Side-chain changes in a nanobody designed against a Desulfonatronum DUF4911 protein

A glutamate at the end of a helix, its negative charge lying close to a cluster of phenylalanines, was the most distinctive residue of the site examined here. The target was a DUF4911 domain-containing protein from Desulfonatronum, possibly a single domain of it, and the binder was a nanobody. All structures were predicted, and every binding outcome was computed from them rather than measured.

Target sequence: MSESNTGRGPRWSSRIYLRVDPGDIAVMKFFLEACDNLAFLSTISPHTAVARLVFAPDQEIEVRRFLHAVALETPWTEVWSCRGNEP

Starting nanobody: QVQLVESGGGLVQPGGSLRLSCAASGFTQPIIRMAWFRQAPGKEREGVSWLRVLRGSTTYVDSVKDRFTISRHNANNTVYLQMNMLKPEDTAIYYCAAKVLNPYVESKDPFDYWGQGTQVTVSS

Backbone model:
């Protein structure tokens, strides 16, 4: 990563909200562990099948490659996303 | 070295059976999906069947459903395609394919690695 020498302010993570069948959550978590815990996946609403990925903003490309790679194993739809603040 | 090696192709009469094998070796990243494709002369390569490695669930194209069975041997990374009730229309080169999980390399393709192919010919 090419970085700015000006690091300041609080850090906050990037987030992608996904609709993923609840039965696929454990599978997606397993895949994330195989990628050195690239992002943290948690269930937001099990009855509406909404989950959230939380990750460092400089890892967004890798997270999106991950999502495309596993789409057949754990089908997902992006509901909303928010880019975090990098240091 | 990463390799997918197909075997088991050959010449068979209509109504016959063949079992194809695909041996995967040298993979350092997890394989998450394996598949069989085929390409008949003058046609585009088409998917035949695929298997999700972790769950073991299988999918088939309609034209081979109930005649072909994809399976995997858990003790090794070998995938099989049992082909029954073969028809002349099944004549093709059959390819094994695999998808690995690597978020550090850009790939939009549903499969990253391909075997050399094995010829299946169904004729009387």
């Amino acid at each position: 990563m090419s970085e700015s020498n000006t690091g300041r302010g609080p850090r906050w993570s990037s987030r992608i909200y996904l609709r993923v069948d609840p039965g696929d959550i454990a599978v997606m978590k397993f895949f994330l562990e195989a990628c050195d815990n690239l992002a943290f996946l948690s269930t937001i609403s099990p009855h509406t099948a909404v989950a959230r990925l939380v990750f460092a903003p400089d890892q967004e490309i890798e997270v999106r490659r991950f999502l495309h790679a596993v789409a057949l194993e754990t089908p997902w739809t992006e509901v909303w996303s928010c880019r975090g603040n990098e240091p | 070295q990463v390799q997918l090696v197909e075997s088991g192709g050959g010449l068979v009469q209509p109504g016959g059976s063949l079992r194809l094998s695909c041996a995967a070796s040298g993979f350092t990243q997890p394989i998450i999906r394996m598949a069989w494709f085929r390409q008949a002369p003058g046609k585009e390569r088409e998917g035949v069947s695929w298997l999700r490695v972790l769950r073991g669930s299988t999918t088939y194209v309609d034209s081979v459903k109930d005649r072909f069975t994809i399976s995997r041997h858990n003790a090794n990374n070998t995938v099989y395609l049992q082909m029954n009730m073969l028809k002349p229309e099944d004549t093709a080169i059959y390819y094994c394919a695999a998808k690995v999980l690597n978020p550090y390399v850009e790939s939009k393709d549903p499969f990253d690695y391909w075997g050399q192919g094995t010829q299946v010919t169904v004729s009387s």

Numbering ran sequentially along each chain and did not follow an antibody scheme. Initially, the nanobody's CDR1 loop met target F31, A69, L72 and the glutamate, E73. CDR2 reached target D24, V27, F30, F31 and E73, while CDR3 lay across target F31, C35, L38, E62, R65 and F66. Each candidate was made by changing the template, the best nanobody at that point, and was compared with it.

When R to Q at position 33, L to Y at position 54 and E to P at position 106 were introduced into the starting design, predicted binding improved. In CDR2, Y54 gave up the leucine's contact with target V27 but stayed against F30 and F31, suitable partners for an aromatic ring, and its backbone hydrogen-bonded to E73. Position 33 in CDR1 lost its salt bridge to target E73, and position 106 in CDR3 exchanged a salt bridge to target R65 for simple packing. Binder R55 and Y104 gained hydrogen bonds to the target backbone. No single change could be credited, and all three were carried forward.

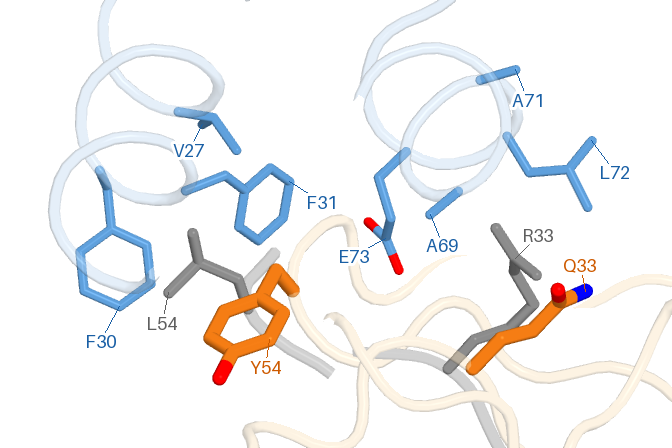
L to Y at position 54 and R to Q at position 33 near target F30, F31, L72 and E73, with old side chains in gray, new ones in orange and target residues in blue. Throughout, dashed lines are the polar contacts of just the one model drawn; the text follows the consensus of the predictions, so the two can differ.

Binding was next assessed for I to Y at position 32, Y to H at position 54 and K to L at position 99; the candidate was predicted to bind far less strongly than the template. It could not be placed reliably on the target. Binder I32 had rested against target F31 and A69, where tyrosine may have been too bulky, and histidine offered the phenylalanines a smaller, more polar ring. Binder K99 had only grazed target A69.

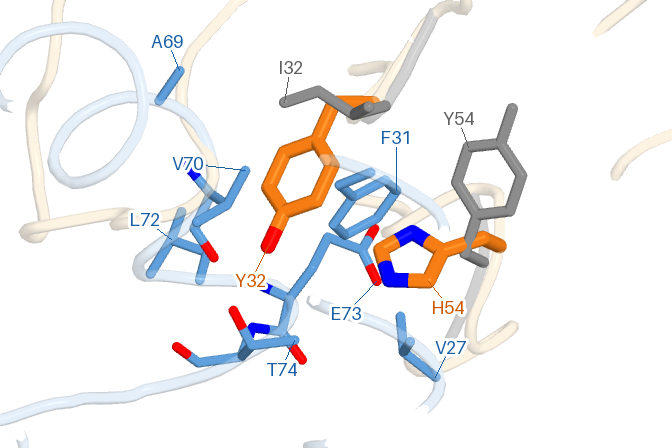
I to Y at position 32 and Y to H at position 54, laid onto the template's pose near target F31, A69 and E73.

The candidate with R to K at position 52, Y to F at position 54 and P to Y at position 106 was expected to bind less strongly. Binder K52 still touched target L72, but lacked the arginine's hydrogen bond to that backbone and its contact with E73. Binder Y106 scarcely reached target R65. Since F54 preserved the tyrosine's contacts, the other two changes were the likelier causes.

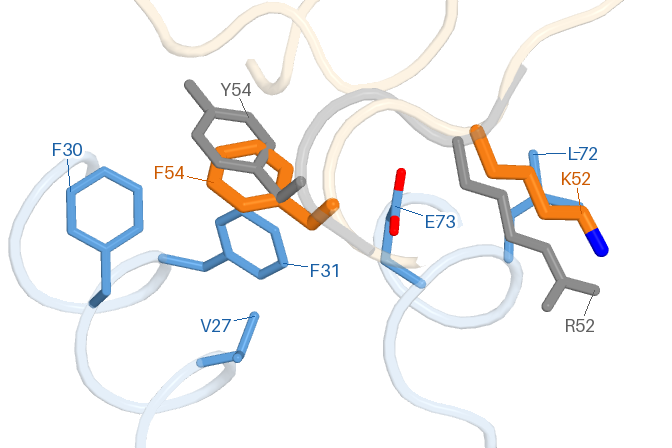
Y to F at position 54 and R to K at position 52 beside target F30, F31, L72 and E73.

With P to Y at position 30, I to V at position 32 and Y to R at position 104, modelled binding weakened. Binder Y30 gained contact with target F30 and F31, but the shorter V32 drew back from F31 and A69. Binder Y104 had lain against target C35, L38 and E62 and hydrogen-bonded to the C35 backbone, whereas arginine only brushed Q59, E62 and R65. A nearby glutamate was apparently not enough to make a positive charge useful there.

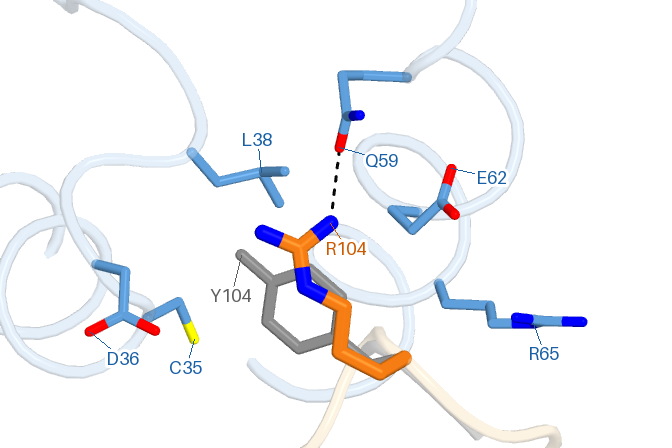
Y to R at position 104 among target C35, L38, Q59, E62 and R65.

Another candidate combined R to M at position 52, V to I at position 53 and P to F at position 103; its computed binding was far weaker, with no dependable model of the complex. Binder P103 had nestled among target C35, L38, E62, R65 and F66, where phenylalanine may not have fitted. Methionine also could not reproduce the arginine's side-chain hydrogen bonding, and the cause remained unresolved.

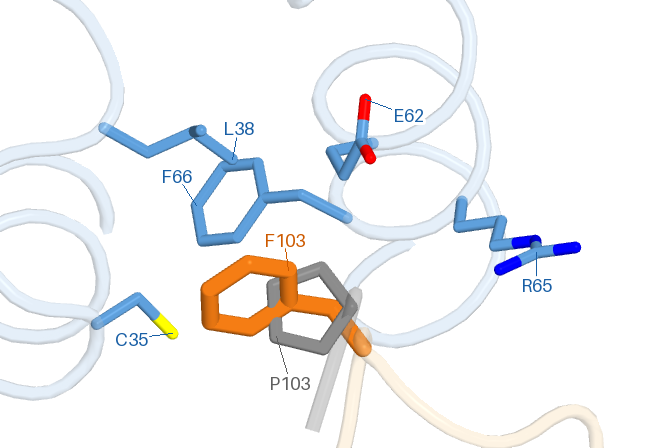
P to F at position 103 among target C35, L38, E62, R65 and F66.

The candidate bearing Y to R at position 54, L to V at position 101 and Y to L at position 104 was expected to bind far less strongly. Its placement was uncertain, so only the old contacts offered clues. The changes put a charge beside target F30 and F31, shortened the leucine that reached F31, C35, F66 and V70, and removed the tyrosine beside C35.

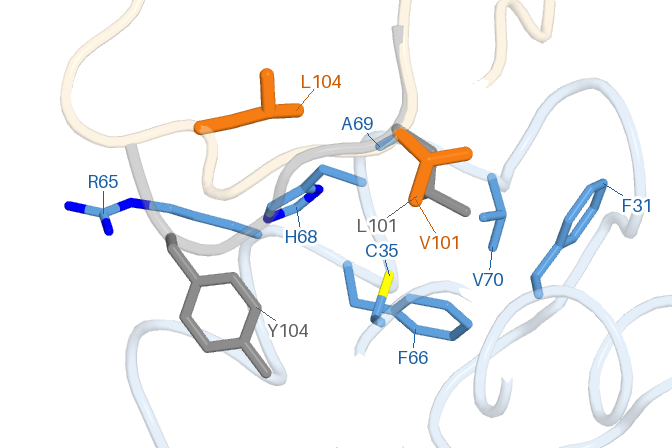
L to V at position 101 and Y to L at position 104, laid onto the template's pose near target F31, C35, F66 and V70.

When Y to P at position 54, L to I at position 101 and P to D at position 106 were introduced, predicted binding was essentially unchanged. Binder P54 made nonpolar contact with target V27, F30 and F31 but lost the backbone hydrogen bond to E73. Binder I101 kept the leucine's partners and added target A69, while D106 formed no salt bridge with R65. Binder P103 and Y104 also lost interactions, so gains and losses may have cancelled. The template was retained.

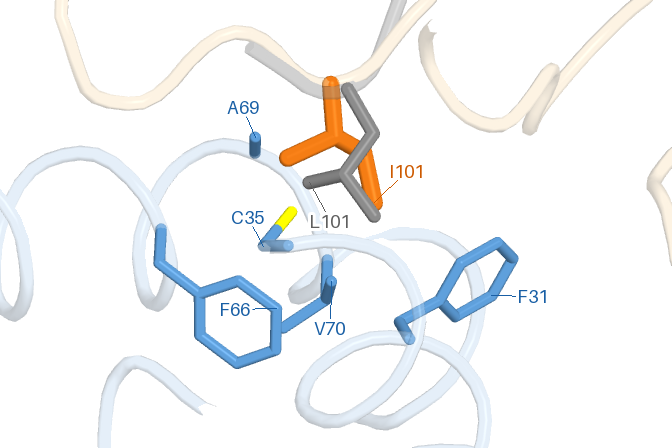
L to I at position 101 against target F31, C35, F66, A69 and V70.

Assessment of V to M at position 53, Y to S at position 54 and Y to G at position 104 predicted far weaker binding than for the template. No trustworthy binding geometry emerged. Both binder tyrosines had given way to very small residues, which plausibly uncovered target F30 and F31 in one place and C35 and L38 in another.

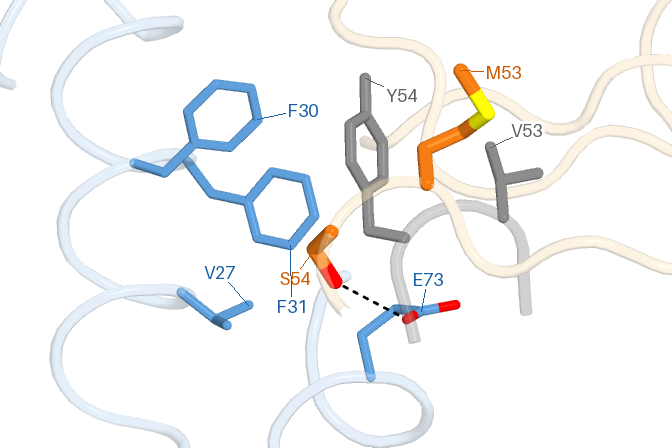
Y to S at position 54 and V to M at position 53 near target V27, F30, F31 and E73.

The candidate with only Y to N at position 54 was predicted to bind less strongly. Asparagine kept the backbone hydrogen bond to target E73 and still touched F31, but lost F30. This isolated change suggested that a small polar amide covered the two phenylalanines less well than a ring did.

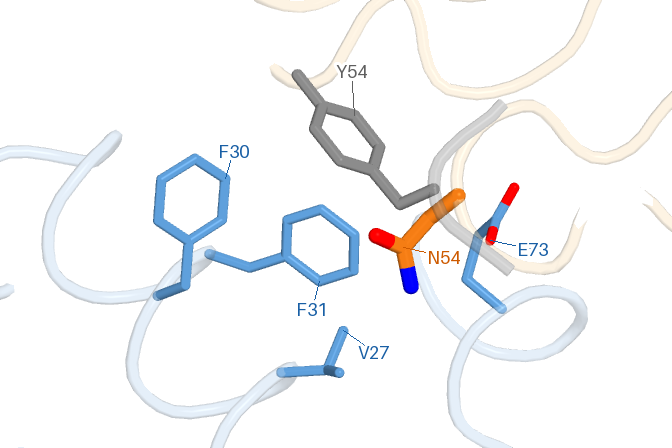
Y to N at position 54 beside target F30, F31 and E73.

When P to I at position 30 was introduced alone, predicted binding improved. The CDR1 proline had merely skimmed target A34, whereas isoleucine settled against F30, F31 and A34, probably burying more of this hydrophobic surface. Binder R55 gained contact with target P75, and binder R52 lost its hydrogen bond to the L72 backbone. This candidate became the template.

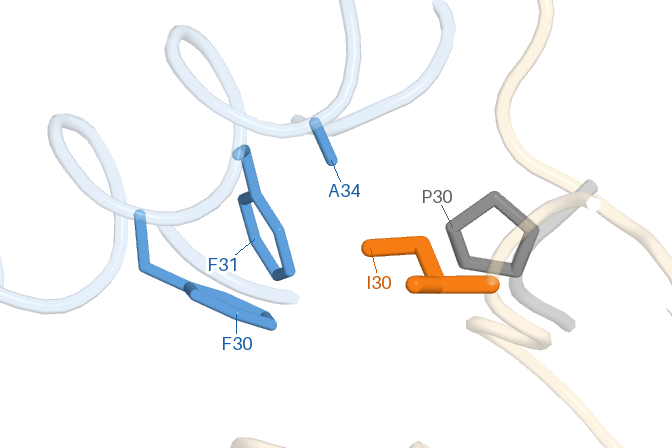
P to I at position 30 against target F30, F31 and A34.

Binding was then assessed for P to E at position 106; the candidate was predicted to bind about as strongly as the template. The restored glutamate hardly touched target R65 and did not recover its original salt bridge. Opposite charges alone seemed to offer little at this position, and proline was kept.

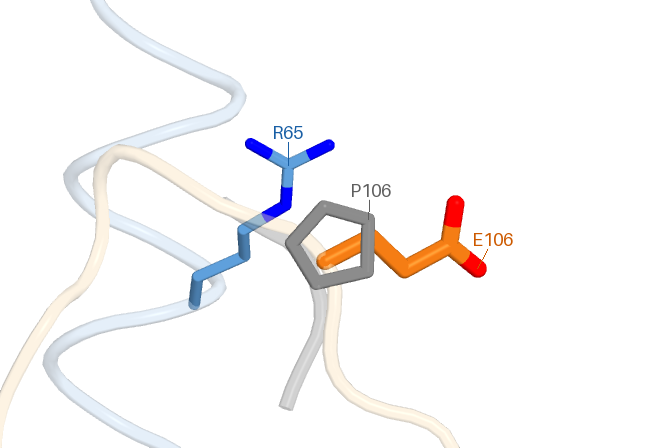
P to E at position 106 near target R65.

The candidate with I to V at position 30, Y to G at position 54 and V to P at position 105 was expected to bind far less strongly. The model could not settle it on the target. The first two changes reduced the side chains covering target F30 and F31, and the third constrained the CDR3 backbone near R65. Any of them could have contributed.

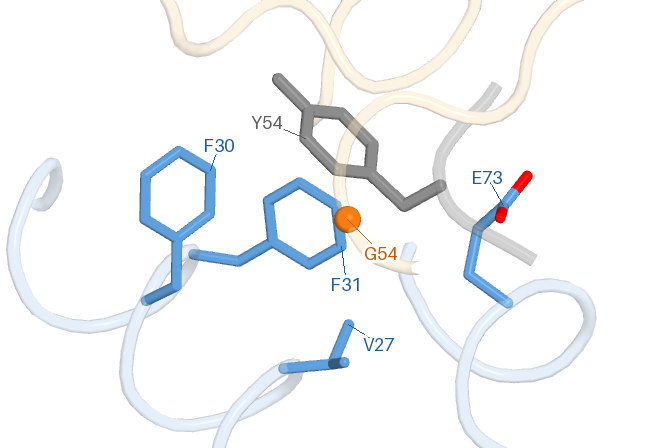
Y to G at position 54 near target V27, F30, F31 and E73.

With Y to T at position 54, R to K at position 55 and L to I at position 101, computed binding weakened. Binder T54 touched target V27 and F31 but, like asparagine, missed F30. Binder K55 preserved the salt bridge to target D24 and the hydrogen bonds to E73, yet lost P75, and binder V53 lost its backbone bond to E73. Because I101 retained the leucine's contacts, CDR2 was the more plausible source of the decline.

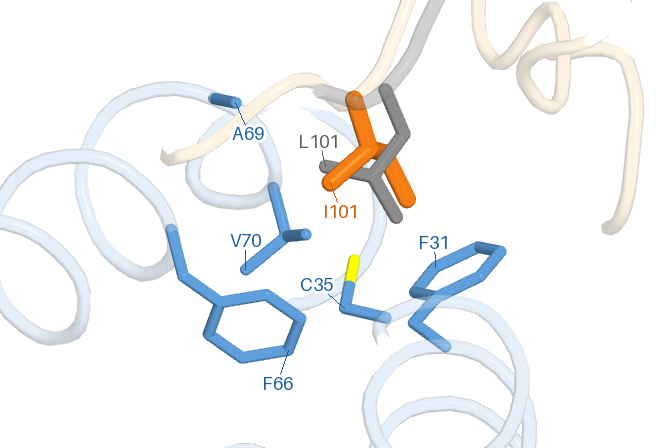
L to I at position 101 beside target F31, C35, F66 and V70.

For V to S at position 105, predicted binding was about as strong as the template's. Both side chains made only marginal contact with target R65, which suggested that the size and polarity of valine mattered little. The change was not adopted.

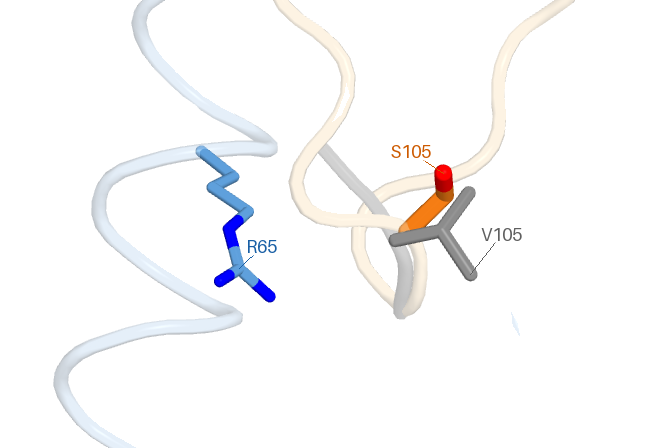
V to S at position 105 near target R65.

The candidate with V to P at position 105 alone was expected to bind far less strongly, and it had no reliable bound arrangement. The valine's faint contact with target R65 could not explain this. Since serine was tolerated, proline probably distorted CDR3 by restricting the backbone or removing its amide hydrogen. This change could also have sufficed to undermine the earlier candidate that contained it.

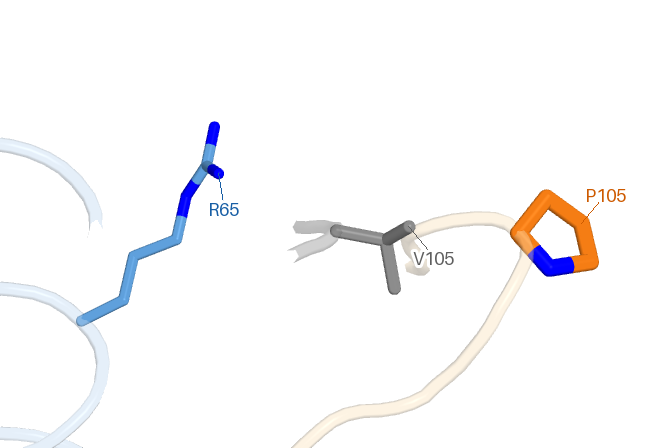
V to P at position 105, laid onto the template's pose near target R65.

When V to H at position 53 was introduced, modelled binding weakened. The backbone hydrogen bond to target E73 survived, while binder R52 gained contact with E73 and binder R55 lost P75. These small shifts did not clearly explain the result, although the larger side chain may have disturbed CDR2.

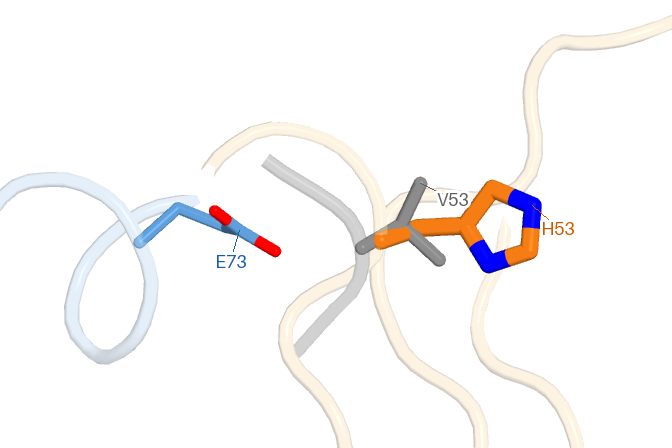
V to H at position 53 beside target E73.

A candidate carrying R to S at position 52, L to F at position 101 and P to Y at position 103 was assessed; its predicted binding was far weaker, and its position on the target was uncertain. Binder L101 and P103 had shared the surface around target C35 and F66, which the two aromatic rings may have overcrowded. Serine also shortened the side chain that had reached target L72.

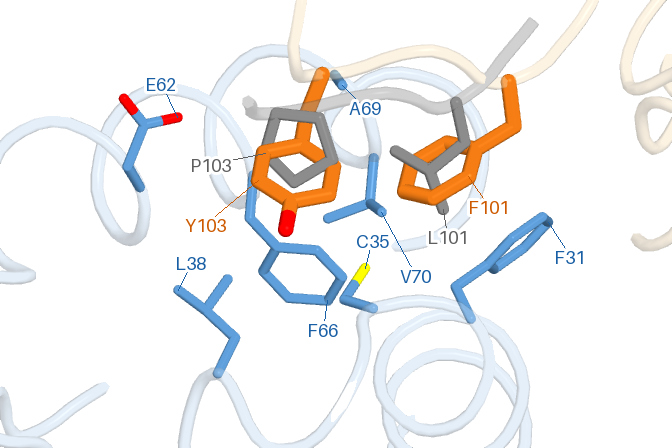
P to Y at position 103 and L to F at position 101 among target F31, C35, L38, E62 and F66.

The candidate with Q to A at position 33, Y to F at position 54 and V to R at position 105 was predicted to bind far less strongly. Position 33 lost its light touch on target L72. Binder F54 kept target F30, F31 and the backbone bond but no longer pressed against E73, and binder R105 only grazed the like-charged target R65. These modest differences did not account for so large a decline.

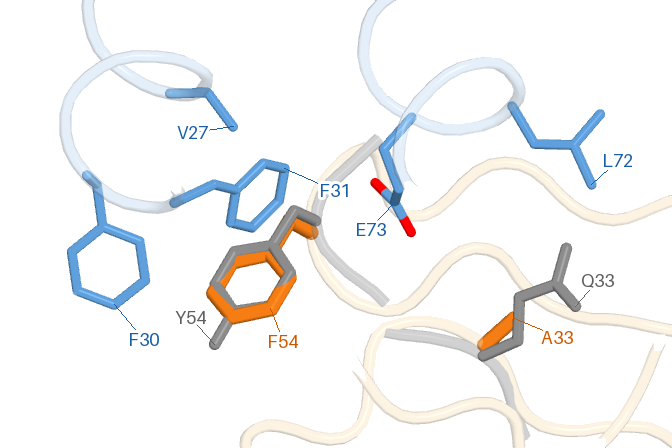
Y to F at position 54 and Q to A at position 33 near target F30, F31, L72 and E73.

When I to L at position 32, M to A at position 34 and K to R at position 99 were introduced, predicted binding improved. Binder L32 kept target F31 and A69 and also reached E73. Its neighbour Q33 now lay against target L72 and hydrogen-bonded to E73, although binder R55 and Y104 lost some packing. Positions 34 and 99 made no lasting target contact before or after, so any effect from them was presumably indirect. A better-seated CDR1 was a possible explanation, but no change was isolated, and all three were kept.

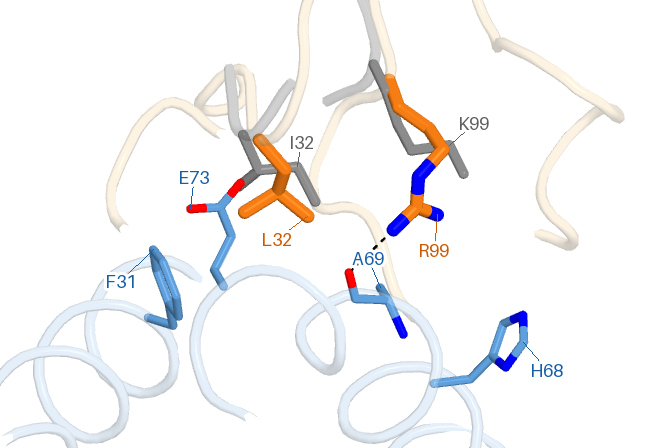
I to L at position 32 and K to R at position 99 near target F31, H68, A69 and E73.

That candidate was the best overall, with a confidently modelled interface and predicted binding far stronger than the starting design's. It carried I30, L32, Q33, A34, Y54, R99 and P106.

Final nanobody: QVQLVESGGGLVQPGGSLRLSCAASGFTQIILQAAWFRQAPGKEREGVSWLRVYRGSTTYVDSVKDRFTISRHNANNTVYLQMNMLKPEDTAIYYCAARVLNPYVPSKDPFDYWGQGTQVTVSS

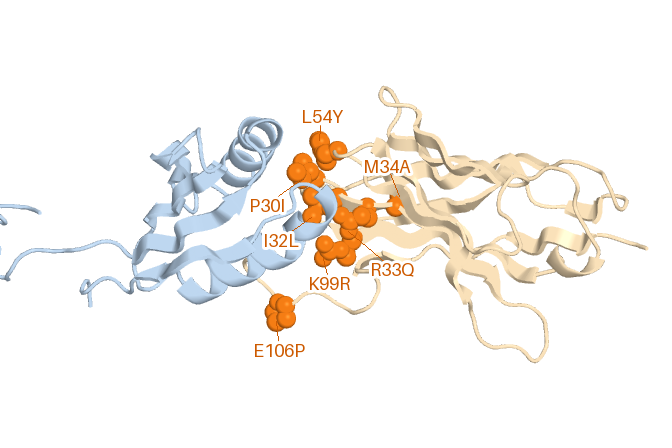
The final complex, with the target in pale blue, the binder in pale orange and side chains that differ from the start as orange spheres.

Taken together, the predictions favored hydrophobic cover for target F30 and F31, supplied by isoleucine at binder position 30, leucine at 32 and tyrosine at 54. They favored hydrogen bonds to target E73 from binder Q33 and the backbone of positions 53 to 55, with a positive side chain at 55 to meet target D24. Around target C35 and F66, they favored leucine or possibly isoleucine at binder position 101, compact proline at 103 and tyrosine at 104. The clearest things to avoid were asparagine at 54, histidine at 53 and proline at 105. Combined changes also argued, less directly, against other small or charged residues at 54, aromatic bulk at 32, 101 or 103, and removal of the tyrosine at 104. An acidic residue at 106, facing target R65, brought no predicted advantage.